# Substitutions in a helical minibinder against a DUF4406 protein

The site on this target, a DUF4406 domain-containing protein from metagenomes, posed a mixed chemical problem. Formed largely by loops, it placed lysines, hydroxyl groups and exposed backbone beside a tryptophan and an alanine. A binder had to cover the nonpolar surface while compensating polar groups for the water they lost.

Target sequence: MKYITSLIKMKLIYVAGKYNSTSEVGLERNIRHAEEAAKRLWLEGWAVICPHKNTAHFGGLLEDPQKDRELWMAGDKEMVRRCDAIYMLNNWQASGGATEELELAKELGLEIYFE

Starting binder, 88 residues: SKSIPQEILEFAFQLAANHDGNIEDVEDAMTNAADRIKEKVPKSPNGQRLLALIKKLKPKVAGSPEALKEFIEGLKELIKEEKAAEAQ

Co-folded model of the target and the binder:
């Protein structure tokens, strides 16, 4: 399988969905939700960018909460720009960030999938 | 293809109706829908009515199943009215 995979160009898909929660249990639930979707997409032959796994628990690096959010959103949007597709988790309506990423994907003409 | 107000109303309804017990997600979806109305369609009559409904009910949904039910029913009415307006 490794040899066959190295010969095939993989499309890149971005997983978009809710991350933040007011509780640690809610945060872990959101991370696991995105993780399970990412695993399925990998098995379907996608290369997957999953920000929930990439920058989990990175919040609060900057003192200003708005600048902190802007930093993560800027990086996440850059990753969306480089993808072929976006995969919207079914909780995306509860996330302003995921909604912004969907809007960007529409502007760029990415393939759009919904859970 | 759906208009932007109809899209926002229907997505808020889907999350509120199917929230799997996660009231925080409902509250966050109300906020997100309000922000989208203000940004994308600030002059939409049914968008403004959604904002008023959210302002009334968002503070109550965590403690009141009746408030959530009222929100869902209000959304159903607004979706019907938005569809009717677009058909004309």

Nothing was measured; all structures and outcomes here were computed predictions.

In the starting model, binder helix 1 presented E7, F11 and L15 to the target, while helix 2 presented E24, D25, D28, A29, N32, R36 and K40. Each variant was built on and compared with the reference, meaning the best design up to that point. Below, target residues are labeled as such, and all others belong to the binder.

## 1. E7K and D25N

Computed against the starting design, E7K with D25N came out negative for binding. E7 had formed a salt bridge with target K106, while D25 had paired with target K18 and rested against target A94. The variant could not be placed reliably. Reversing one charge and neutralizing another probably removed attraction to these lysines, although the effects could not be separated.

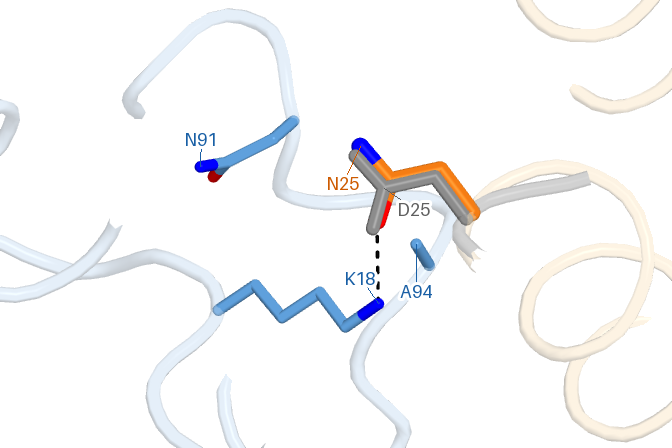
D25N near target K18, N91 and A94, with the old side chain in gray, the new one in orange and target residues in blue. The close-ups each come from a single predicted structure, whose polar contacts are dashed; the text counts only contacts that most of the models share.

## 2. L15Y and A29R

Modeled here were L15Y and A29R, which appeared to impair binding severely. Both original side chains had lain against target A94, and no dependable arrangement emerged for their replacements. An alanine offers only a small nonpolar surface, so tyrosine, arginine or both may have been too bulky for such a close approach.

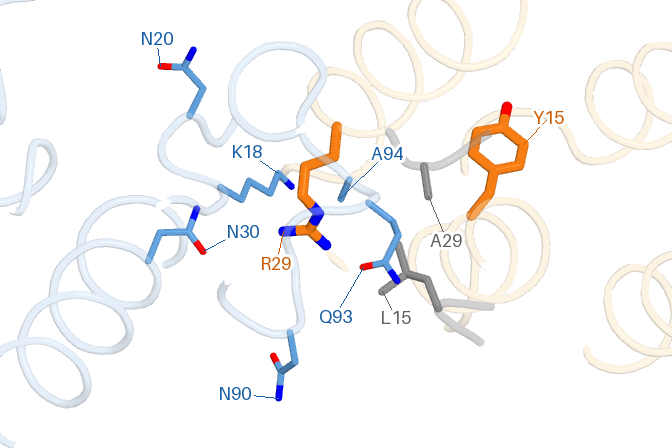
L15Y and A29R laid onto the reference pose, near target K18, Q93 and A94.

## 3. A29V and N32L

The binder with A29V and N32L was a far weaker predicted hit than the reference. A29 had touched target A94, and N32 had hydrogen-bonded to target T99 and the backbone of target Q93. The new binding mode was uncertain. Leucine resembles asparagine in size but lacks its hydrogen-bonding amide, and valine adds branching; either change could have spoiled the fit.

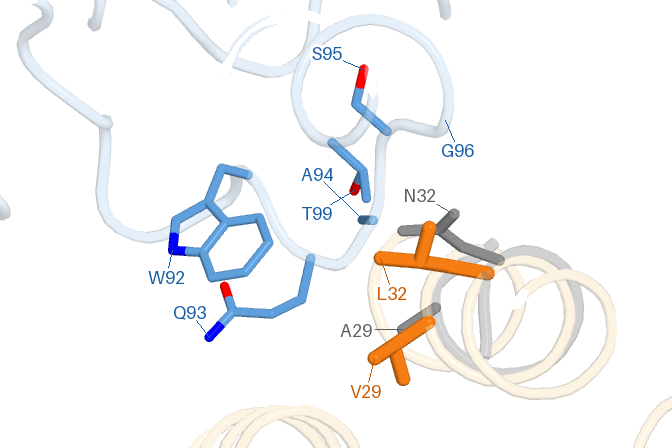
A29V and N32L overlaid on the reference pose, near target Q93, A94 and T99.

## 4. P5A and A85K

P5A with A85K was predicted to be highly beneficial for binding, and this variant became the reference. Neither position, in helices 1 and 4 respectively, held a steady target contact before or after, although L15 gained packing against target N91. Replacing proline may have adjusted the start of helix 1, but the contacts did not explain so large a gain or show which substitution caused it.

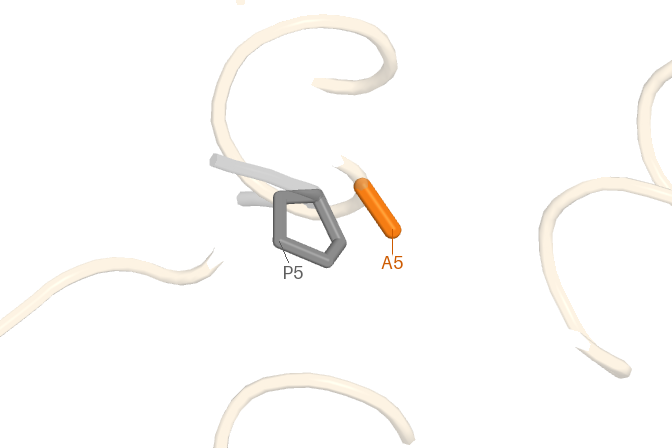
P5A, with no target residue close enough to be drawn.

## 5. K43D and N46L

The computed outcome for K43D with N46L was flat, and neither was carried forward. Position 43, in a loop, and position 46, in helix 3, lacked lasting target contacts in both designs. Packing between A29 and target A94, seen earlier in the starting model, reappeared without evident benefit.

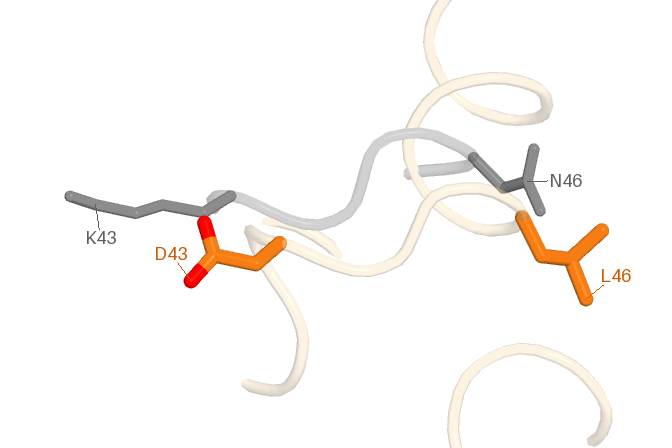
K43D and N46L, with no target residue within drawing range.

## 6. D25E and D28Q

When modeled together, D25E and D28Q appeared to impair binding greatly. Both aspartates had formed salt bridges with target K18 and packed against target A94. The variant yielded no trustworthy pose. Glutamate kept the charge but extended its reach, while glutamine removed it, suggesting that the lysine needed closely positioned carboxylates.

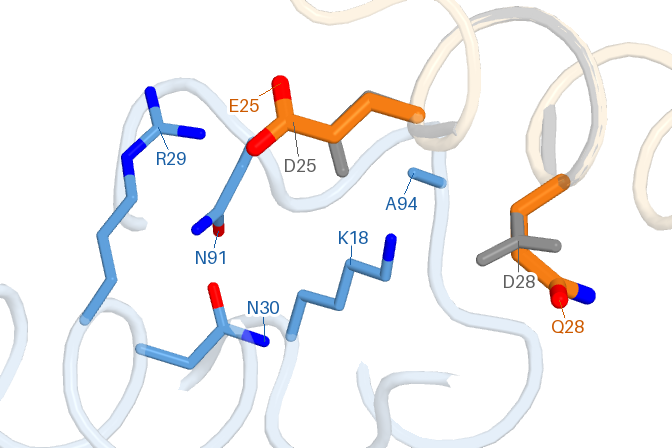
D25E and D28Q laid onto the reference pose, near target K18, N91 and A94.

## 7. D25F and N32E

With D25F and N32E, the binder was predicted to be much weaker than the reference, and its placement was unresolved. Phenylalanine could not replace the salt bridge from D25 to target K18. Glutamate, unlike N32, normally has no side-chain hydrogen to donate, which plausibly made it a poor partner for the backbone of target Q93.

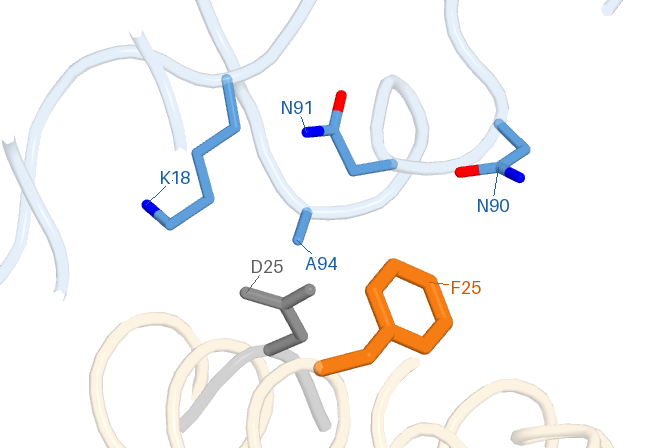
D25F near target K18, N90, N91 and A94.

## 8. D25I and K40R

D25I with K40R was expected, from the model, to be highly detrimental to binding. K40, initially paired with target E103, only grazed it in the reference, whereas D25 still bridged to target K18. No convincing complex emerged. Since arginine preserved the charge at position 40, losing the aspartate seemed the likelier cause, though it was not tested alone.

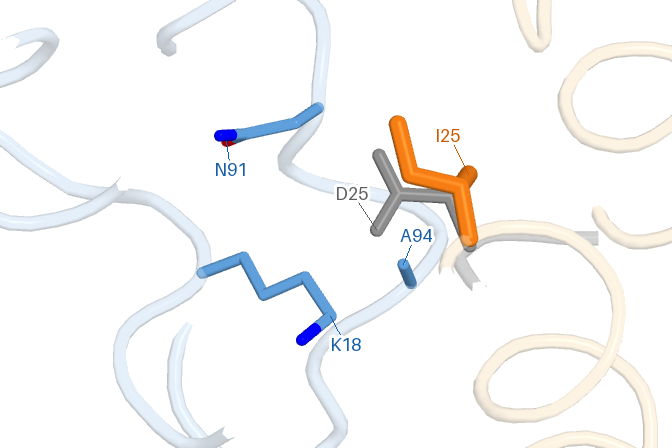
D25I near target K18, N91 and A94.

## 9. F11D and A34E

Computed against the reference, F11D with A34E was strongly positive for binding, and both were carried into the new reference. F11 had leaned on target W92 and Q93; D11 kept only the tryptophan contact. Position 34 had no steady target partner in either form, while A29 regained its contact with target A94.

A smaller residue at position 11 may have let the helices settle better, or added negative charge may have suited the lysines of the site. The contacts established neither explanation, and the gain belonged to the pair.

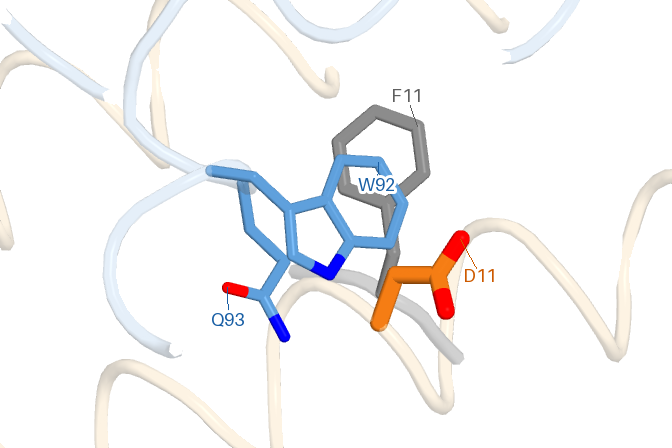
F11D beside target W92 and Q93.

## 10. D11S and R36W

Modeled in this case were D11S and R36W, which appeared to impair binding. S11 retained contact with target W92 and added target Q93. W36 kept the arginine's contact with target T99 and also reached target W92. Meanwhile, E7 sat close to the similarly charged target E103. That repulsion, or the loss of either charged side chain, may have outweighed the additional packing.

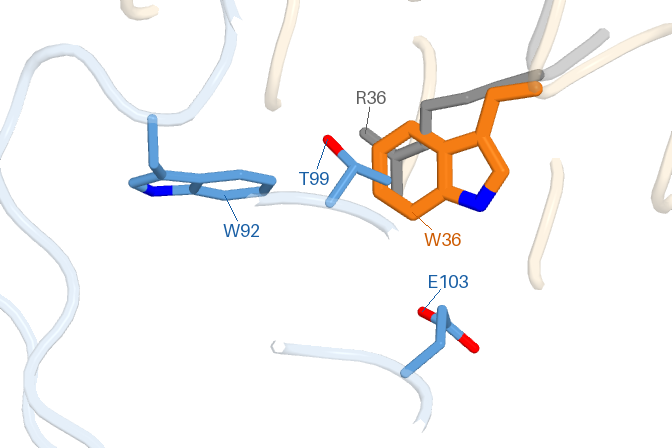
R36W near target W92, T99 and E103.

## 11. E7Q and N32L

The binder carrying E7Q and N32L was a much weaker predicted hit, with no reliable orientation on the target. Glutamine lacked the charge that had paired E7 with target K106, and leucine could not reproduce the hydrogen bonds from N32 to target Q93 and T99. N32L had now accompanied large losses with different partner substitutions, which implicated it without isolating it.

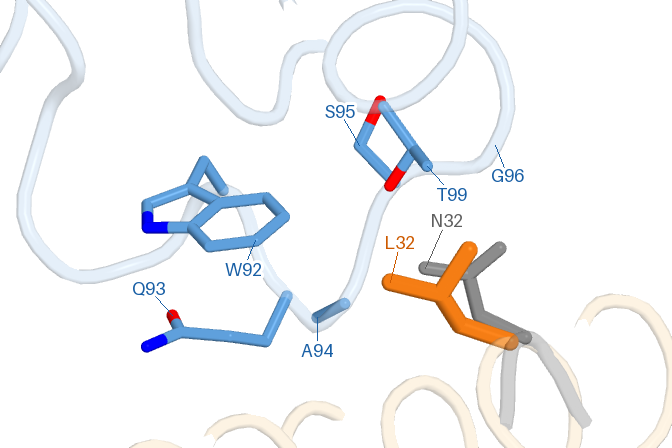
N32L overlaid on the reference pose, near target Q93, G96 and T99.

## 12. L15I and E39K

Relative to the reference, L15I with E39K was predicted to be detrimental to binding. I15 touched target N91, Q93 and A94 just as leucine had, position 39 remained without a stable partner, and D11 gained contact with target Q93. These contacts did not explain the decline. Isoleucine's lower helix propensity or the added positive charge might have contributed.

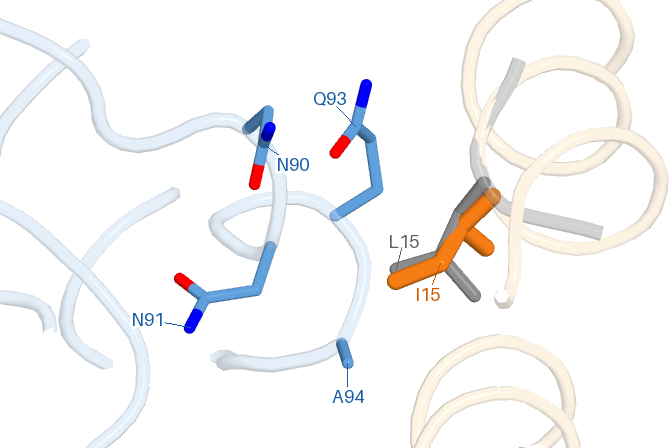
L15I near target N90, N91, Q93 and A94.

## 13. D11N and N32Q

The computed outcome for D11N with N32Q was strongly negative for binding. D11 had rested on target W92, and N32 had linked target T99 with the backbone of target Q93; the variant's contacts could not be assigned. Glutamine retained the amide, but its extra methylene may have misplaced it. Losing the charge at position 11 was another possible cause.

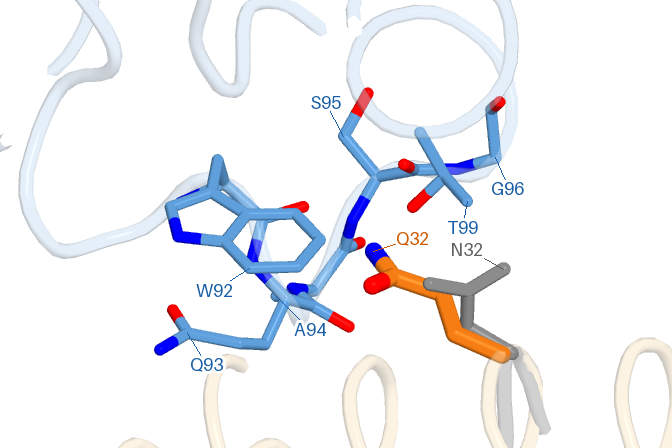
N32Q laid onto the reference pose, near target W92, Q93 and T99.

## 14. D25S and N32Y

In the model, D25S and N32Y appeared to impair binding sharply, leaving the pose undetermined. Serine was short and uncharged, so it could not form the salt bridge from D25 to target K18. Tyrosine could hydrogen-bond, but its ring was probably too large for the space N32 had occupied beside target Q93 and T99.

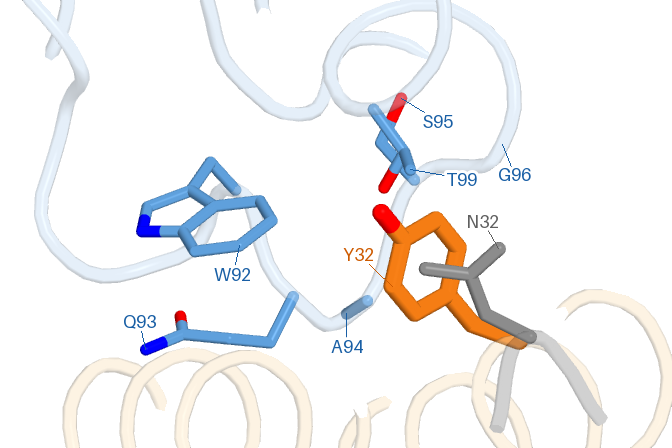
N32Y overlaid on the reference pose, near target Q93, S95 and T99.

## 15. Q14E and E24D

With Q14E and E24D, the binder was a far weaker predicted hit than the reference. Q14 had only brushed target Q93, whereas E24 had packed against and hydrogen-bonded to target S21 and T22, including the threonine's backbone. The variant had no well-supported placement. Aspartate may have been too short to reach that loop, although the new charge at position 14 could also have mattered.

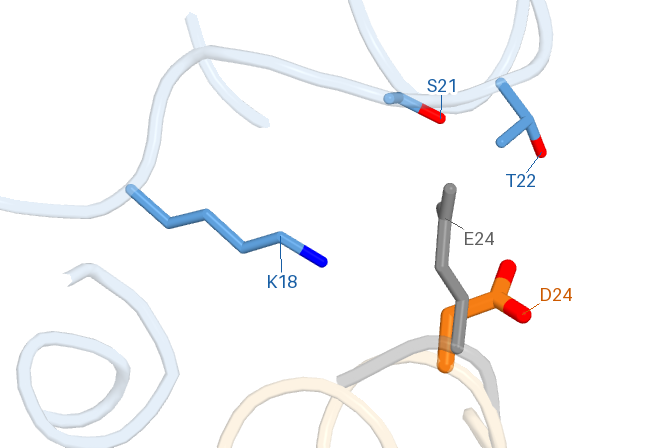
E24D laid onto the reference pose, near target K18, S21 and T22.

## 16. Q14H and A29I

Q14H with A29I was predicted to be very detrimental to binding. H14 skimmed target Q93 as glutamine had, and I29 still met target A94, but D25 lost its packing against target K18 and A94. The larger side chain may have wedged helix 2 away from the loop, an inference consistent with the earlier valine and arginine variants at position 29.

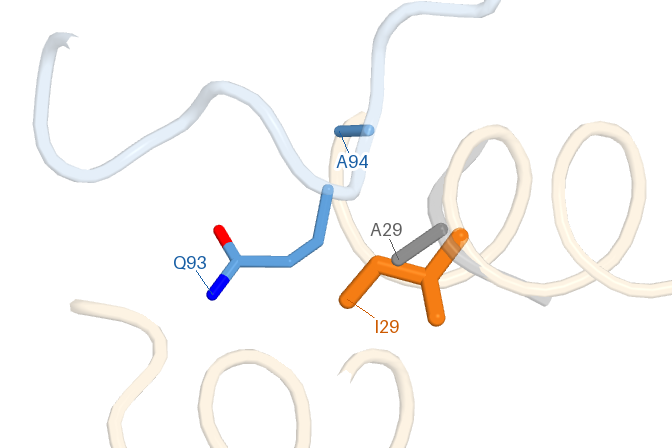
A29I beside target Q93 and A94.

## 17. H19F and N22D

Computed against the reference, the loop substitutions H19F and N22D were flat for binding and were not kept. Position 19 made no persistent target contact either way. D22 turned a marginal contact with target R29 into a salt bridge, while D25 lost packing against target K18 and A94. These changes may have offset each other, or each may have been worth little.

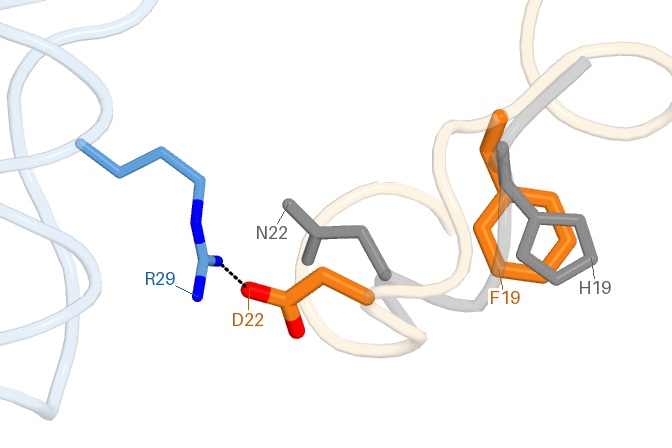
H19F and N22D, shown with target R29.

## 18. N46L and K69V

Modeled here were N46L and K69V, which appeared to leave binding unaffected, so the reference stood. These positions in helices 3 and 4 had no steady target contacts before or after. The result agreed with the earlier N46L variant and suggested some tolerance away from the binding face.

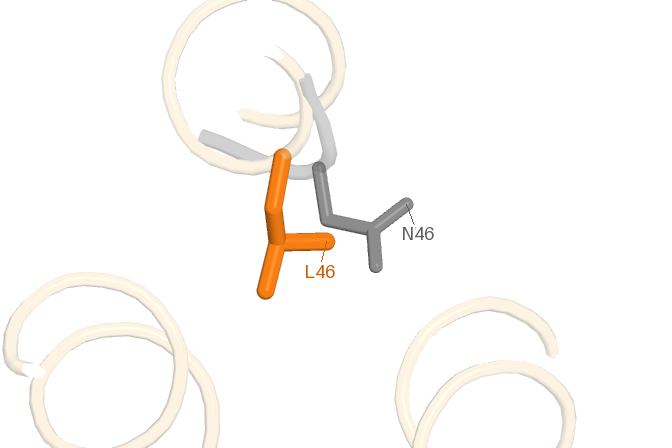
N46L, with no target residue near enough to be shown.

## 19. I23V and S44D

The binder with I23V and S44D was a predicted hit comparable to the reference and did not replace it. Neither position 23 in helix 2 nor position 44 in a loop consistently engaged the target in either design. Although I23 neighbored E24, shortening it seemed to matter little.

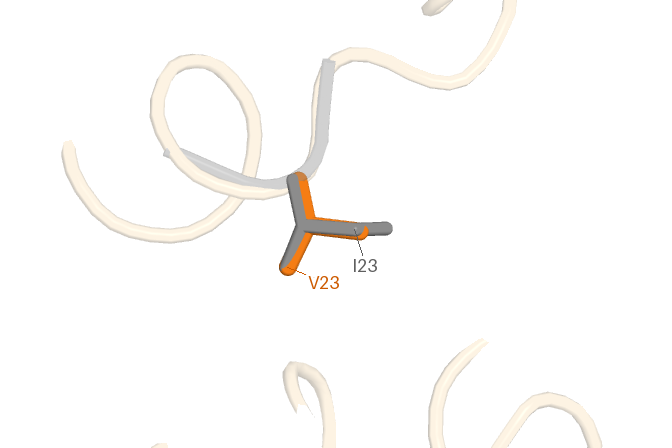
I23V, with no target residue close enough to be drawn.

## The resulting design

The best design was variant 9, which carried P5A, F11D, A34E and A85K. It was predicted to bind far better than the starting design, and its interface was modeled with confidence.

Final sequence: SKSIAQEILEDAFQLAANHDGNIEDVEDAMTNAEDRIKEKVPKSPNGQRLLALIKKLKPKVAGSPEALKEFIEGLKELIKEEKAKEAQ

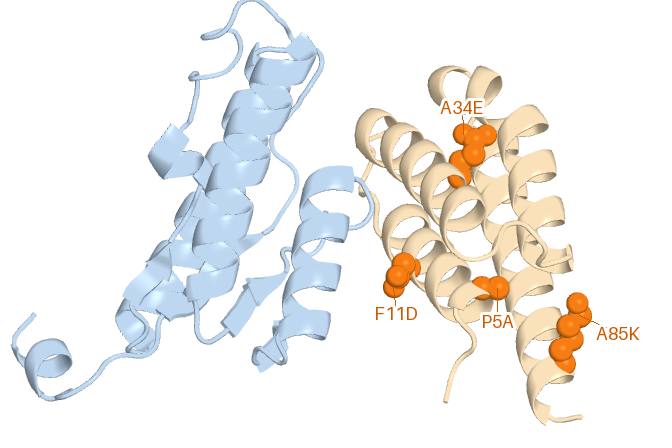
The whole final complex, with the target in pale blue, the binder in pale orange and side chains that differ from the start as orange spheres.

## What the predictions favored

Because substitutions came in pairs, preferences at single positions remained inferences. On helix 2, the predictions favored closely fitted polar side chains: E24 reaching target S21 and T22, D25 and D28 pairing with target K18, and the short amide of N32 bonding to target T99 and the backbone of target Q93. Among these, a small A29 suited target A94, and further along R36 lay against target T99.

On helix 1, the favored design kept acidic E7 opposite target K106 and nonpolar L15 against target N91, Q93 and A94, with a small acidic residue at position 11 beside target W92. Both improvements left the contacting residues of helix 2 unchanged and included substitutions outside the interface, although other changes there were neutral.

The predictions argued against enlarging A29, shortening E24, removing the charge of E7 or D28, and replacing D25 or N32, even with close chemical relatives. Extra packing or an added salt bridge did not ensure better predicted binding. This target appeared to favor side chains of matching length and charge around a close, uncrowded contact with its A94 loop.